Biochemist: The target is a DUF4287 domain-containing protein: MPTRADPRRARPTDGKDATDMTAPVKGPASYFPSIEKKYGRPVAEWKDMIRASPLTKHMELVSWLKSEHGLGHGHANALVAHTLAEQ

The starting binder is a nanobody: EVQLLESGGGLVQPGGSLRLSCAASGFTFSTNAMSWVRQAPGKGPEWVSGITSSGKFTYYADSVKGRFTISRDNSKNTLYLQMNSLRAEDTAVYYCAKVDFRYGGGPFDYRGQGTLVTVSS

Backbone model:
Amino acid sequence: MPTRADPRRARPTDGKDATDMTAPVKGPASYFPSIEKKYGRPVAEWKDMIRASPLTKHMELVSWLKSEHGLGHGHANALVAHTLAEQ
Amino acid sequence: EVQLLESGGGLVQPGGSLRLSCAASGFTFSTNAMSWVRQAPGKGPEWVSGITSSGKFTYYADSVKGRFTISRDNSKNTLYLQMNSLRAEDTAVYYCAKVDFRYGGGPFDYRGQGTLVTVSS
Repeated sequence: MPTRADPRRARPTDGKDATDMTAPVKGPASYFPSIEKKYGRPVAEWKDMIRASPLTKHMELVSWLKSEHGLGHGHANALVAHTLAEQ
Repeated sequence: EVQLLESGGGLVQPGGSLRLSCAASGFTFSTNAMSWVRQAPGKGPEWVSGITSSGKFTYYADSVKGRFTISRDNSKNTLYLQMNSLRAEDTAVYYCAKVDFRYGGGPFDYRGQGTLVTVSS
């Protein structure tokens, strides 16, 4: 059983508290299992829909996914980041 | 190399209909989302419609919704745009496009010469 002088120092979140969002979970792919589970649609289909849309800028696509398909911000952001990076 | 050949344009009266086709080759058509973009004289390109690779989802600009229908036949590598209730403001060169995230490119990024639709009384 580990004894810690400062529990905040012992948690991985202390690295996250450096606030530059160097979170241990990197890249949009880390969200993909939860995206497929929550919305019932494969990520490949989400990317296909993004490519078929009129929009090309990151924040426009994020807003569109949120407004038209009810995605949470983090999920929409992950899908868009992944799709735009796959060129 | 990717090749896209648009056809079916012409002169039509307001209220009329046209069906555009786009023959695709040089890439795997059935796994690529596709779109139609048009460019009216003296204007920048305007996205018209998009369709997912399977055809399951279709999207339309507000200006054409309810009048135009995008479709595809993956067995023939062909994209279609059925245009009904045509209006003078639909006059443009129509291009089919393989989805491309390069923005700032002109209509010349659409891989074909386009097909001219003129709606005039």

Where do they meet?

Structural biologist: At a mostly helical site that includes target Glu45, Asp48 to Ala52, Trp64 and Leu84, plus the loop from Ser53 to Thr56. Numbering runs sequentially along each chain, without an antibody scheme. All structures and binding changes here are computed, not measured.

Biochemist: How does Tyr103 to Thr, in the binder's CDR3, affect binding strength?

Structural biologist: Predicted strength is about the same. Neither residue holds a steady contact in this background, although binder Phe101 gains packing against target Thr56. The parent sequence, meaning the best so far, stays.

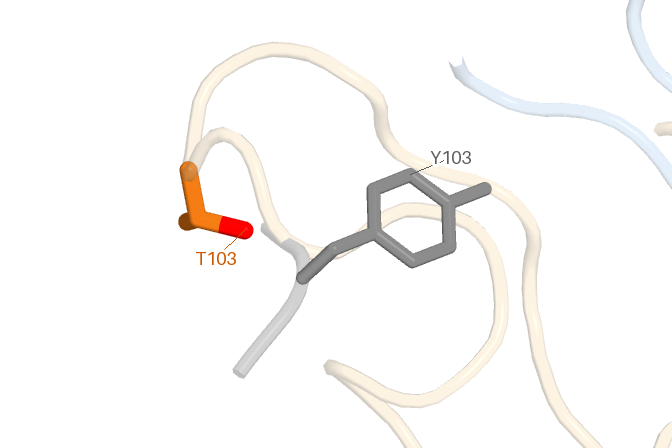
Tyr103 to Thr, old side chain gray and new orange, with no target residue (blue elsewhere) near enough to draw. These views use one predicted model apiece and draw its polar contacts as dashes; the text counts only contacts that most of the models share.

Biochemist: Does binding go down with Ala33 to Tyr, in CDR1?

Structural biologist: Yes, it is predicted to fall sharply. Alanine rests against target Arg51 and Ala52, whereas the variant cannot be placed reliably. There is probably no room for a ring, so alanine stays.

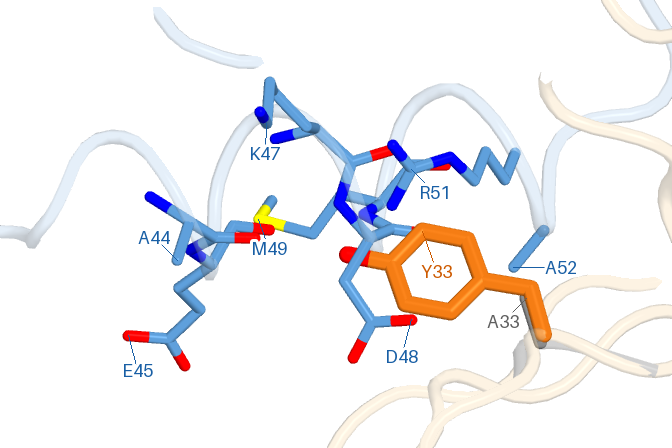
Ala33 to Tyr, overlaid on the parent pose near target Asp48, Arg51 and Ala52.

Biochemist: Would Phe101 to Lys, in CDR3, disrupt binding?

Structural biologist: No, it enhances predicted binding. Phenylalanine lies against target Arg51, Thr83 and Leu84. In a shifted pose, lysine keeps the Arg51 contact and hydrogen-bonds to target Ser53 and the backbone of Ile50, Ser53 and Leu55. Its ammonium group probably suits carbonyls exposed where the helix ends. Lys101 joins the parent sequence.

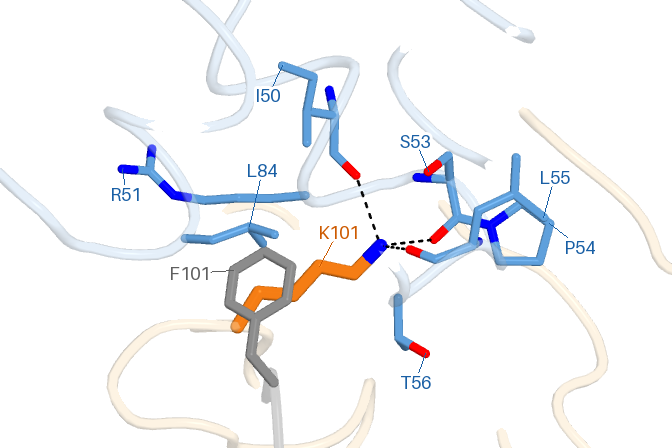
Phe101 to Lys, with target Ile50, Arg51, Ser53 and Leu55.

Biochemist: What follows from Tyr59 to Val, in CDR2?

Structural biologist: Decline, predicted to be large. Tyrosine covers target Ala52, Ser53 and Trp64, while valine only grazes Ala52 and seems too short for this patch. Tyrosine stays.

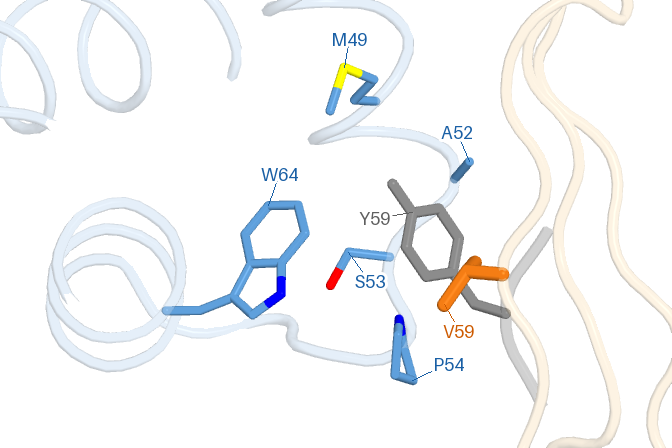
Tyr59 to Val, with target Ala52, Ser53 and Trp64.

Biochemist: What is the impact of Lys101 to Arg?

Structural biologist: Predicted binding strength decreases. The pose moves, and arginine retains the target Arg51 packing and Leu55 backbone bond but loses the bonds to Ile50 and Ser53. Its broad, flat tip apparently fits less well despite the same charge, so lysine remains.

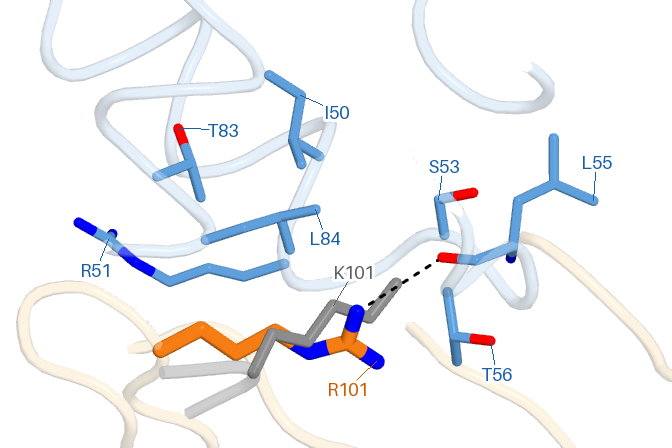
Lys101 to Arg, with target Ile50, Arg51, Ser53 and Leu55.

Biochemist: Does binding drop after Asp100 to Ser, in CDR3?

Structural biologist: No, it is predicted to rise instead. Neither residue steadily touches the target, but binder Tyr103 now hydrogen-bonds to target His58 and meets Leu84 through packing and a backbone-to-backbone hydrogen bond. Serine may let the loop settle differently. This substitution carries forward.

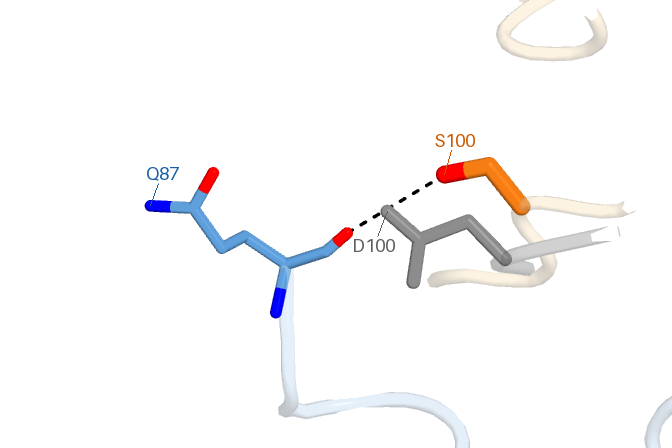
Asp100 to Ser, with target Gln87.

Biochemist: Would Gly106 to Asp, also in CDR3, disrupt binding?

Structural biologist: No, computed binding improves, and Asp106 enters the parent sequence. Neither residue has a lasting target contact, so the contacts leave this gain unexplained.

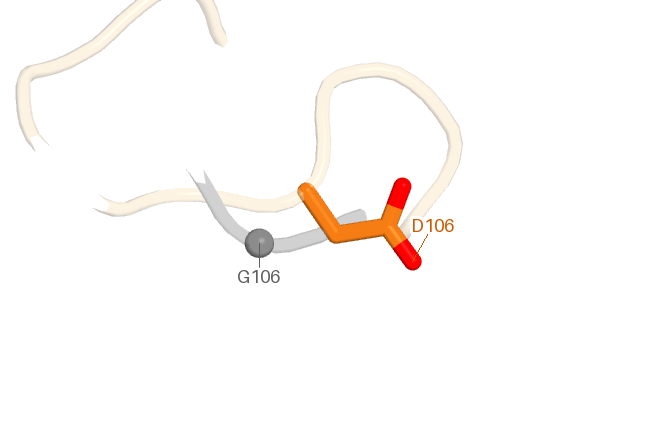
Gly106 to Asp, with no target residue near enough to draw.

Biochemist: Give me a verdict on the binder's Ser53 to Lys, in CDR2.

Structural biologist: Decline, by prediction. Serine hydrogen-bonds to target Asp48 through both backbone and side chain, while lysine merely leans on it. An opposite charge seems a poor exchange for those bonds, and serine stays.

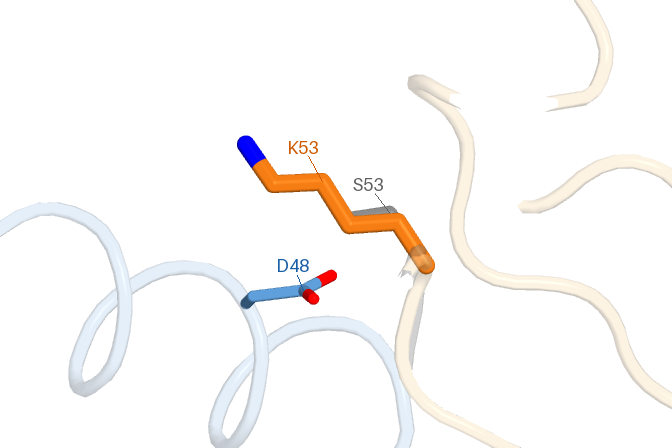
Binder Ser53 to Lys, with target Asp48.

Biochemist: What does Gly50 to Leu, in CDR2, do to binding strength?

Structural biologist: Predicted strength decreases greatly. Glycine just brushes target Ala52, and with leucine no dependable pose emerges. A bulky side chain may obstruct this close approach, so glycine is kept.

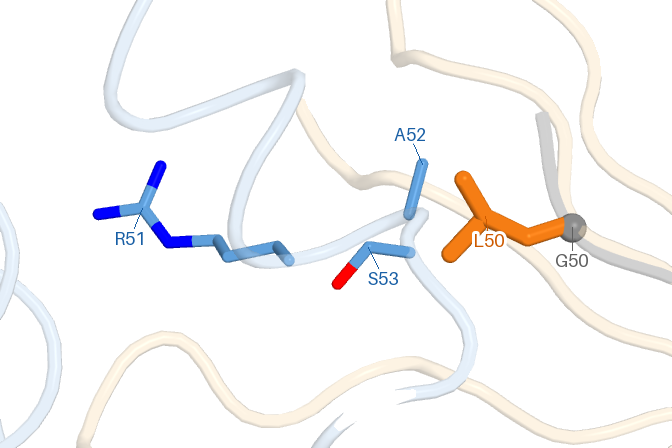
Gly50 to Leu, overlaid on the parent pose near target Arg51, Ala52 and Ser53.

Biochemist: Does binding go down with Ala33 to Asn?

Structural biologist: Yes, steeply in the prediction. Asparagine keeps the target Ala52 contact and bonds to the Asp48 backbone, but leaves Arg51 as the pose shifts. Despite other new contacts, binder Ser53 loses its backbone bond to target Asp48, binder Val99 its packing on target Arg51, and binder Lys101 a bond to target Ser53. As with tyrosine, size looks like the problem. Alanine stays.

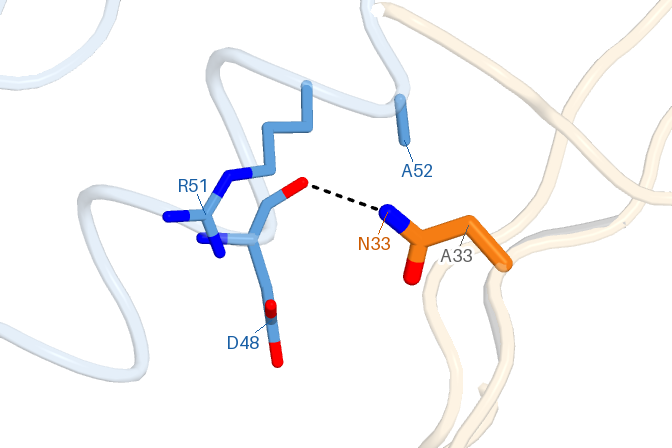
Ala33 to Asn, with target Asp48, Arg51 and Ala52.

Biochemist: Would changing Lys101 back to Phe disrupt binding now?

Structural biologist: Yes, modelled binding is badly disrupted. Phenylalanine touches target Arg51 and Gln87 in an altered pose, but its ring cannot replace lysine's hydrogen bonds. Binder Tyr103 also loses its bonds to target His58 and Leu84. Lysine is retained.

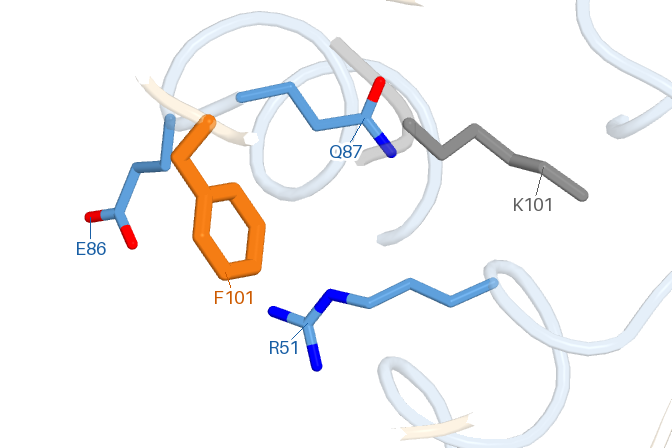
Lys101 to Phe, with target Arg51, Glu86 and Gln87.

Biochemist: How would you sum up Tyr103 to Phe?

Structural biologist: Decline, and a large one as computed. Phenylalanine preserves the packing and backbone bond with target Leu84, but loses the His58 hydrogen bond and Ala85 contact. The hydroxyl appears important now that this residue engages the target, which it does not in the earlier threonine step. Tyrosine stays.

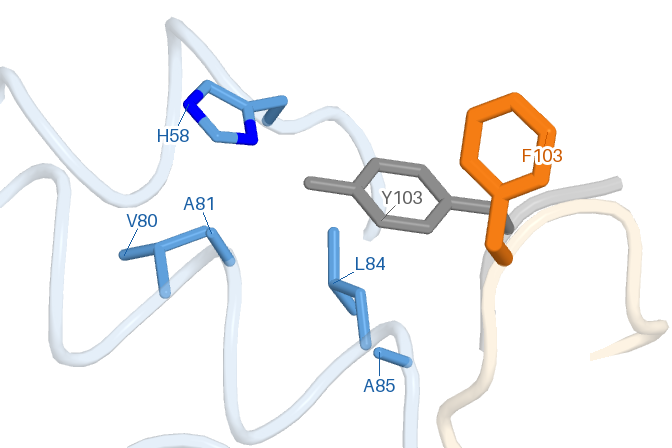
Tyr103 to Phe, with target His58, Leu84 and Ala85.

Biochemist: What is the effect of Lys56 to Arg, in CDR2?

Structural biologist: Expected binding strength is essentially unaffected. Both residues lie against target Glu45 and form a salt bridge with it, though arginine also sits near the like-charged target Arg41. The parent sequence keeps lysine.

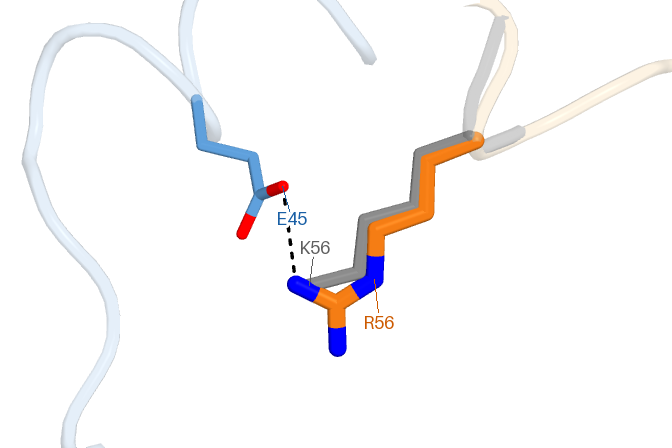
Lys56 to Arg, with target Glu45.

Biochemist: Does binding fall with the binder's Ser53 to Arg?

Structural biologist: Yes, predicted binding falls. Arginine keeps the backbone bond to target Asp48 and adds packing and a salt bridge, but gives up serine's hydroxyl bond and brings positive charge near target Arg51. Together with the lysine result, this suggests a short polar residue fits better. Serine remains.

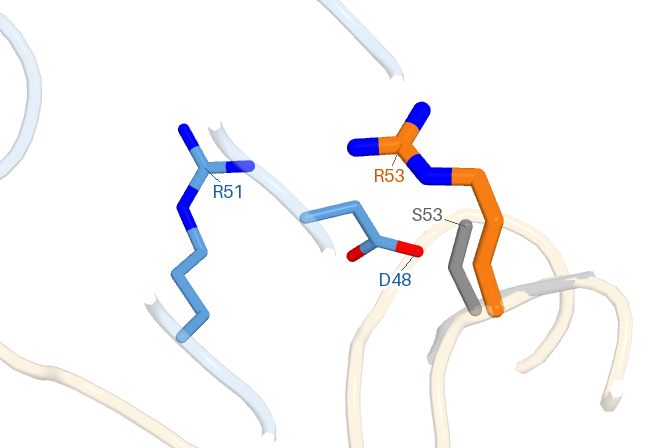
Binder Ser53 to Arg, with target Asp48 and Arg51.

Biochemist: Would Ser100 to Pro disrupt binding?

Structural biologist: Yes, the predicted disruption is severe. Neither residue makes a steady contact, but binder Lys101 loses its bonds to the backbone of target Ile50 and Arg51, and binder Ala33 leaves target Arg51. Binder Phe57 does gain contact with target Arg41. Proline's constrained backbone may distort CDR3, and serine stays.

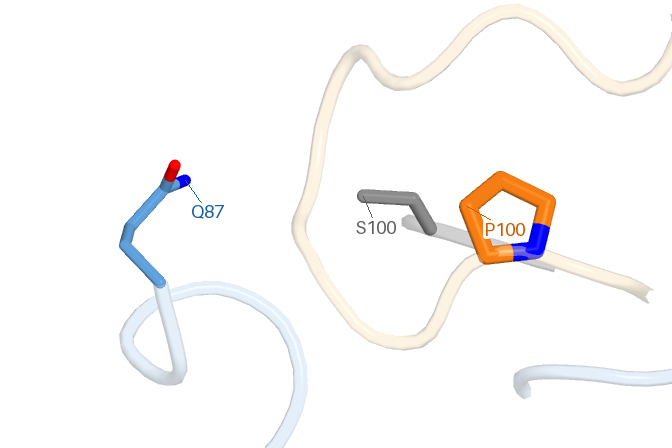
Ser100 to Pro, with target Gln87.

Biochemist: What is the consequence of Tyr59 to Phe?

Structural biologist: None, or close to it, in the prediction. Both rings cover target Ala52, Ser53, Pro54 and Trp64. Given the valine result, the ring seems to matter here and the hydroxyl little. The parent sequence is unchanged.

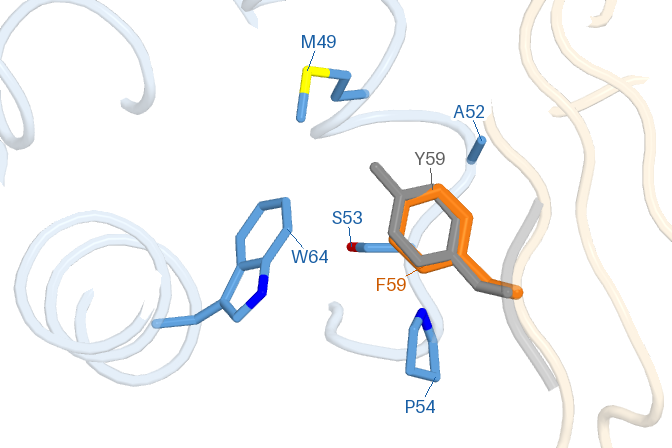
Tyr59 to Phe, with target Ala52, Ser53, Pro54 and Trp64.

Biochemist: Which design comes out best overall?

Structural biologist: The one combining Asp100 to Ser, Phe101 to Lys and Gly106 to Asp. It is predicted to bind far better than the start, with a confidently modelled interface.

Its sequence is: EVQLLESGGGLVQPGGSLRLSCAASGFTFSTNAMSWVRQAPGKGPEWVSGITSSGKFTYYADSVKGRFTISRDNSKNTLYLQMNSLRAEDTAVYYCAKVSKRYGGDPFDYRGQGTLVTVSS

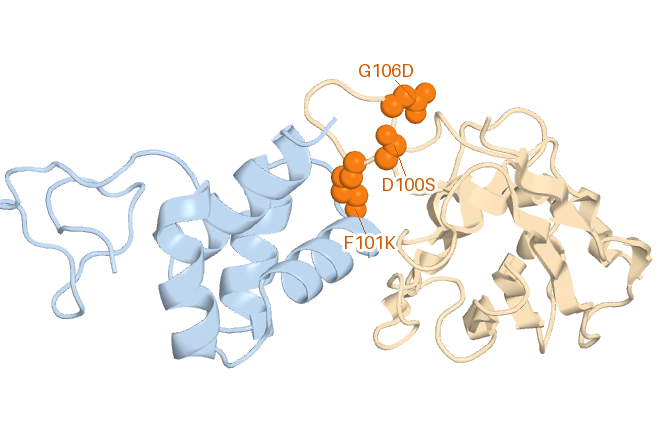
The final complex, target pale blue and binder pale orange, with the substituted side chains as orange spheres.

Biochemist: So what does this target want from a binder?

Structural biologist: In CDR3, the predictions favor Lys101, bonding to the target backbone where helix turns into loop, and Tyr103, reaching target His58 and Leu84. They also prefer Ser100 and Asp106, though neither makes steady contact.

In CDR2, they favor an aromatic ring at 59 against target Ala52 to Pro54 and Trp64, a small hydrogen-bonding serine at 53 facing target Asp48, and either lysine or arginine at 56 beside target Glu45. Binder Trp47, Thr52, Phe57, Val99 and Pro107 add packing, but their alternatives are untested.

They disfavor enlarging binder Ala33 or Gly50, long positive side chains at 53, valine at 59, proline at 100, arginine or phenylalanine at 101, and removing the Tyr103 hydroxyl once it reaches the target.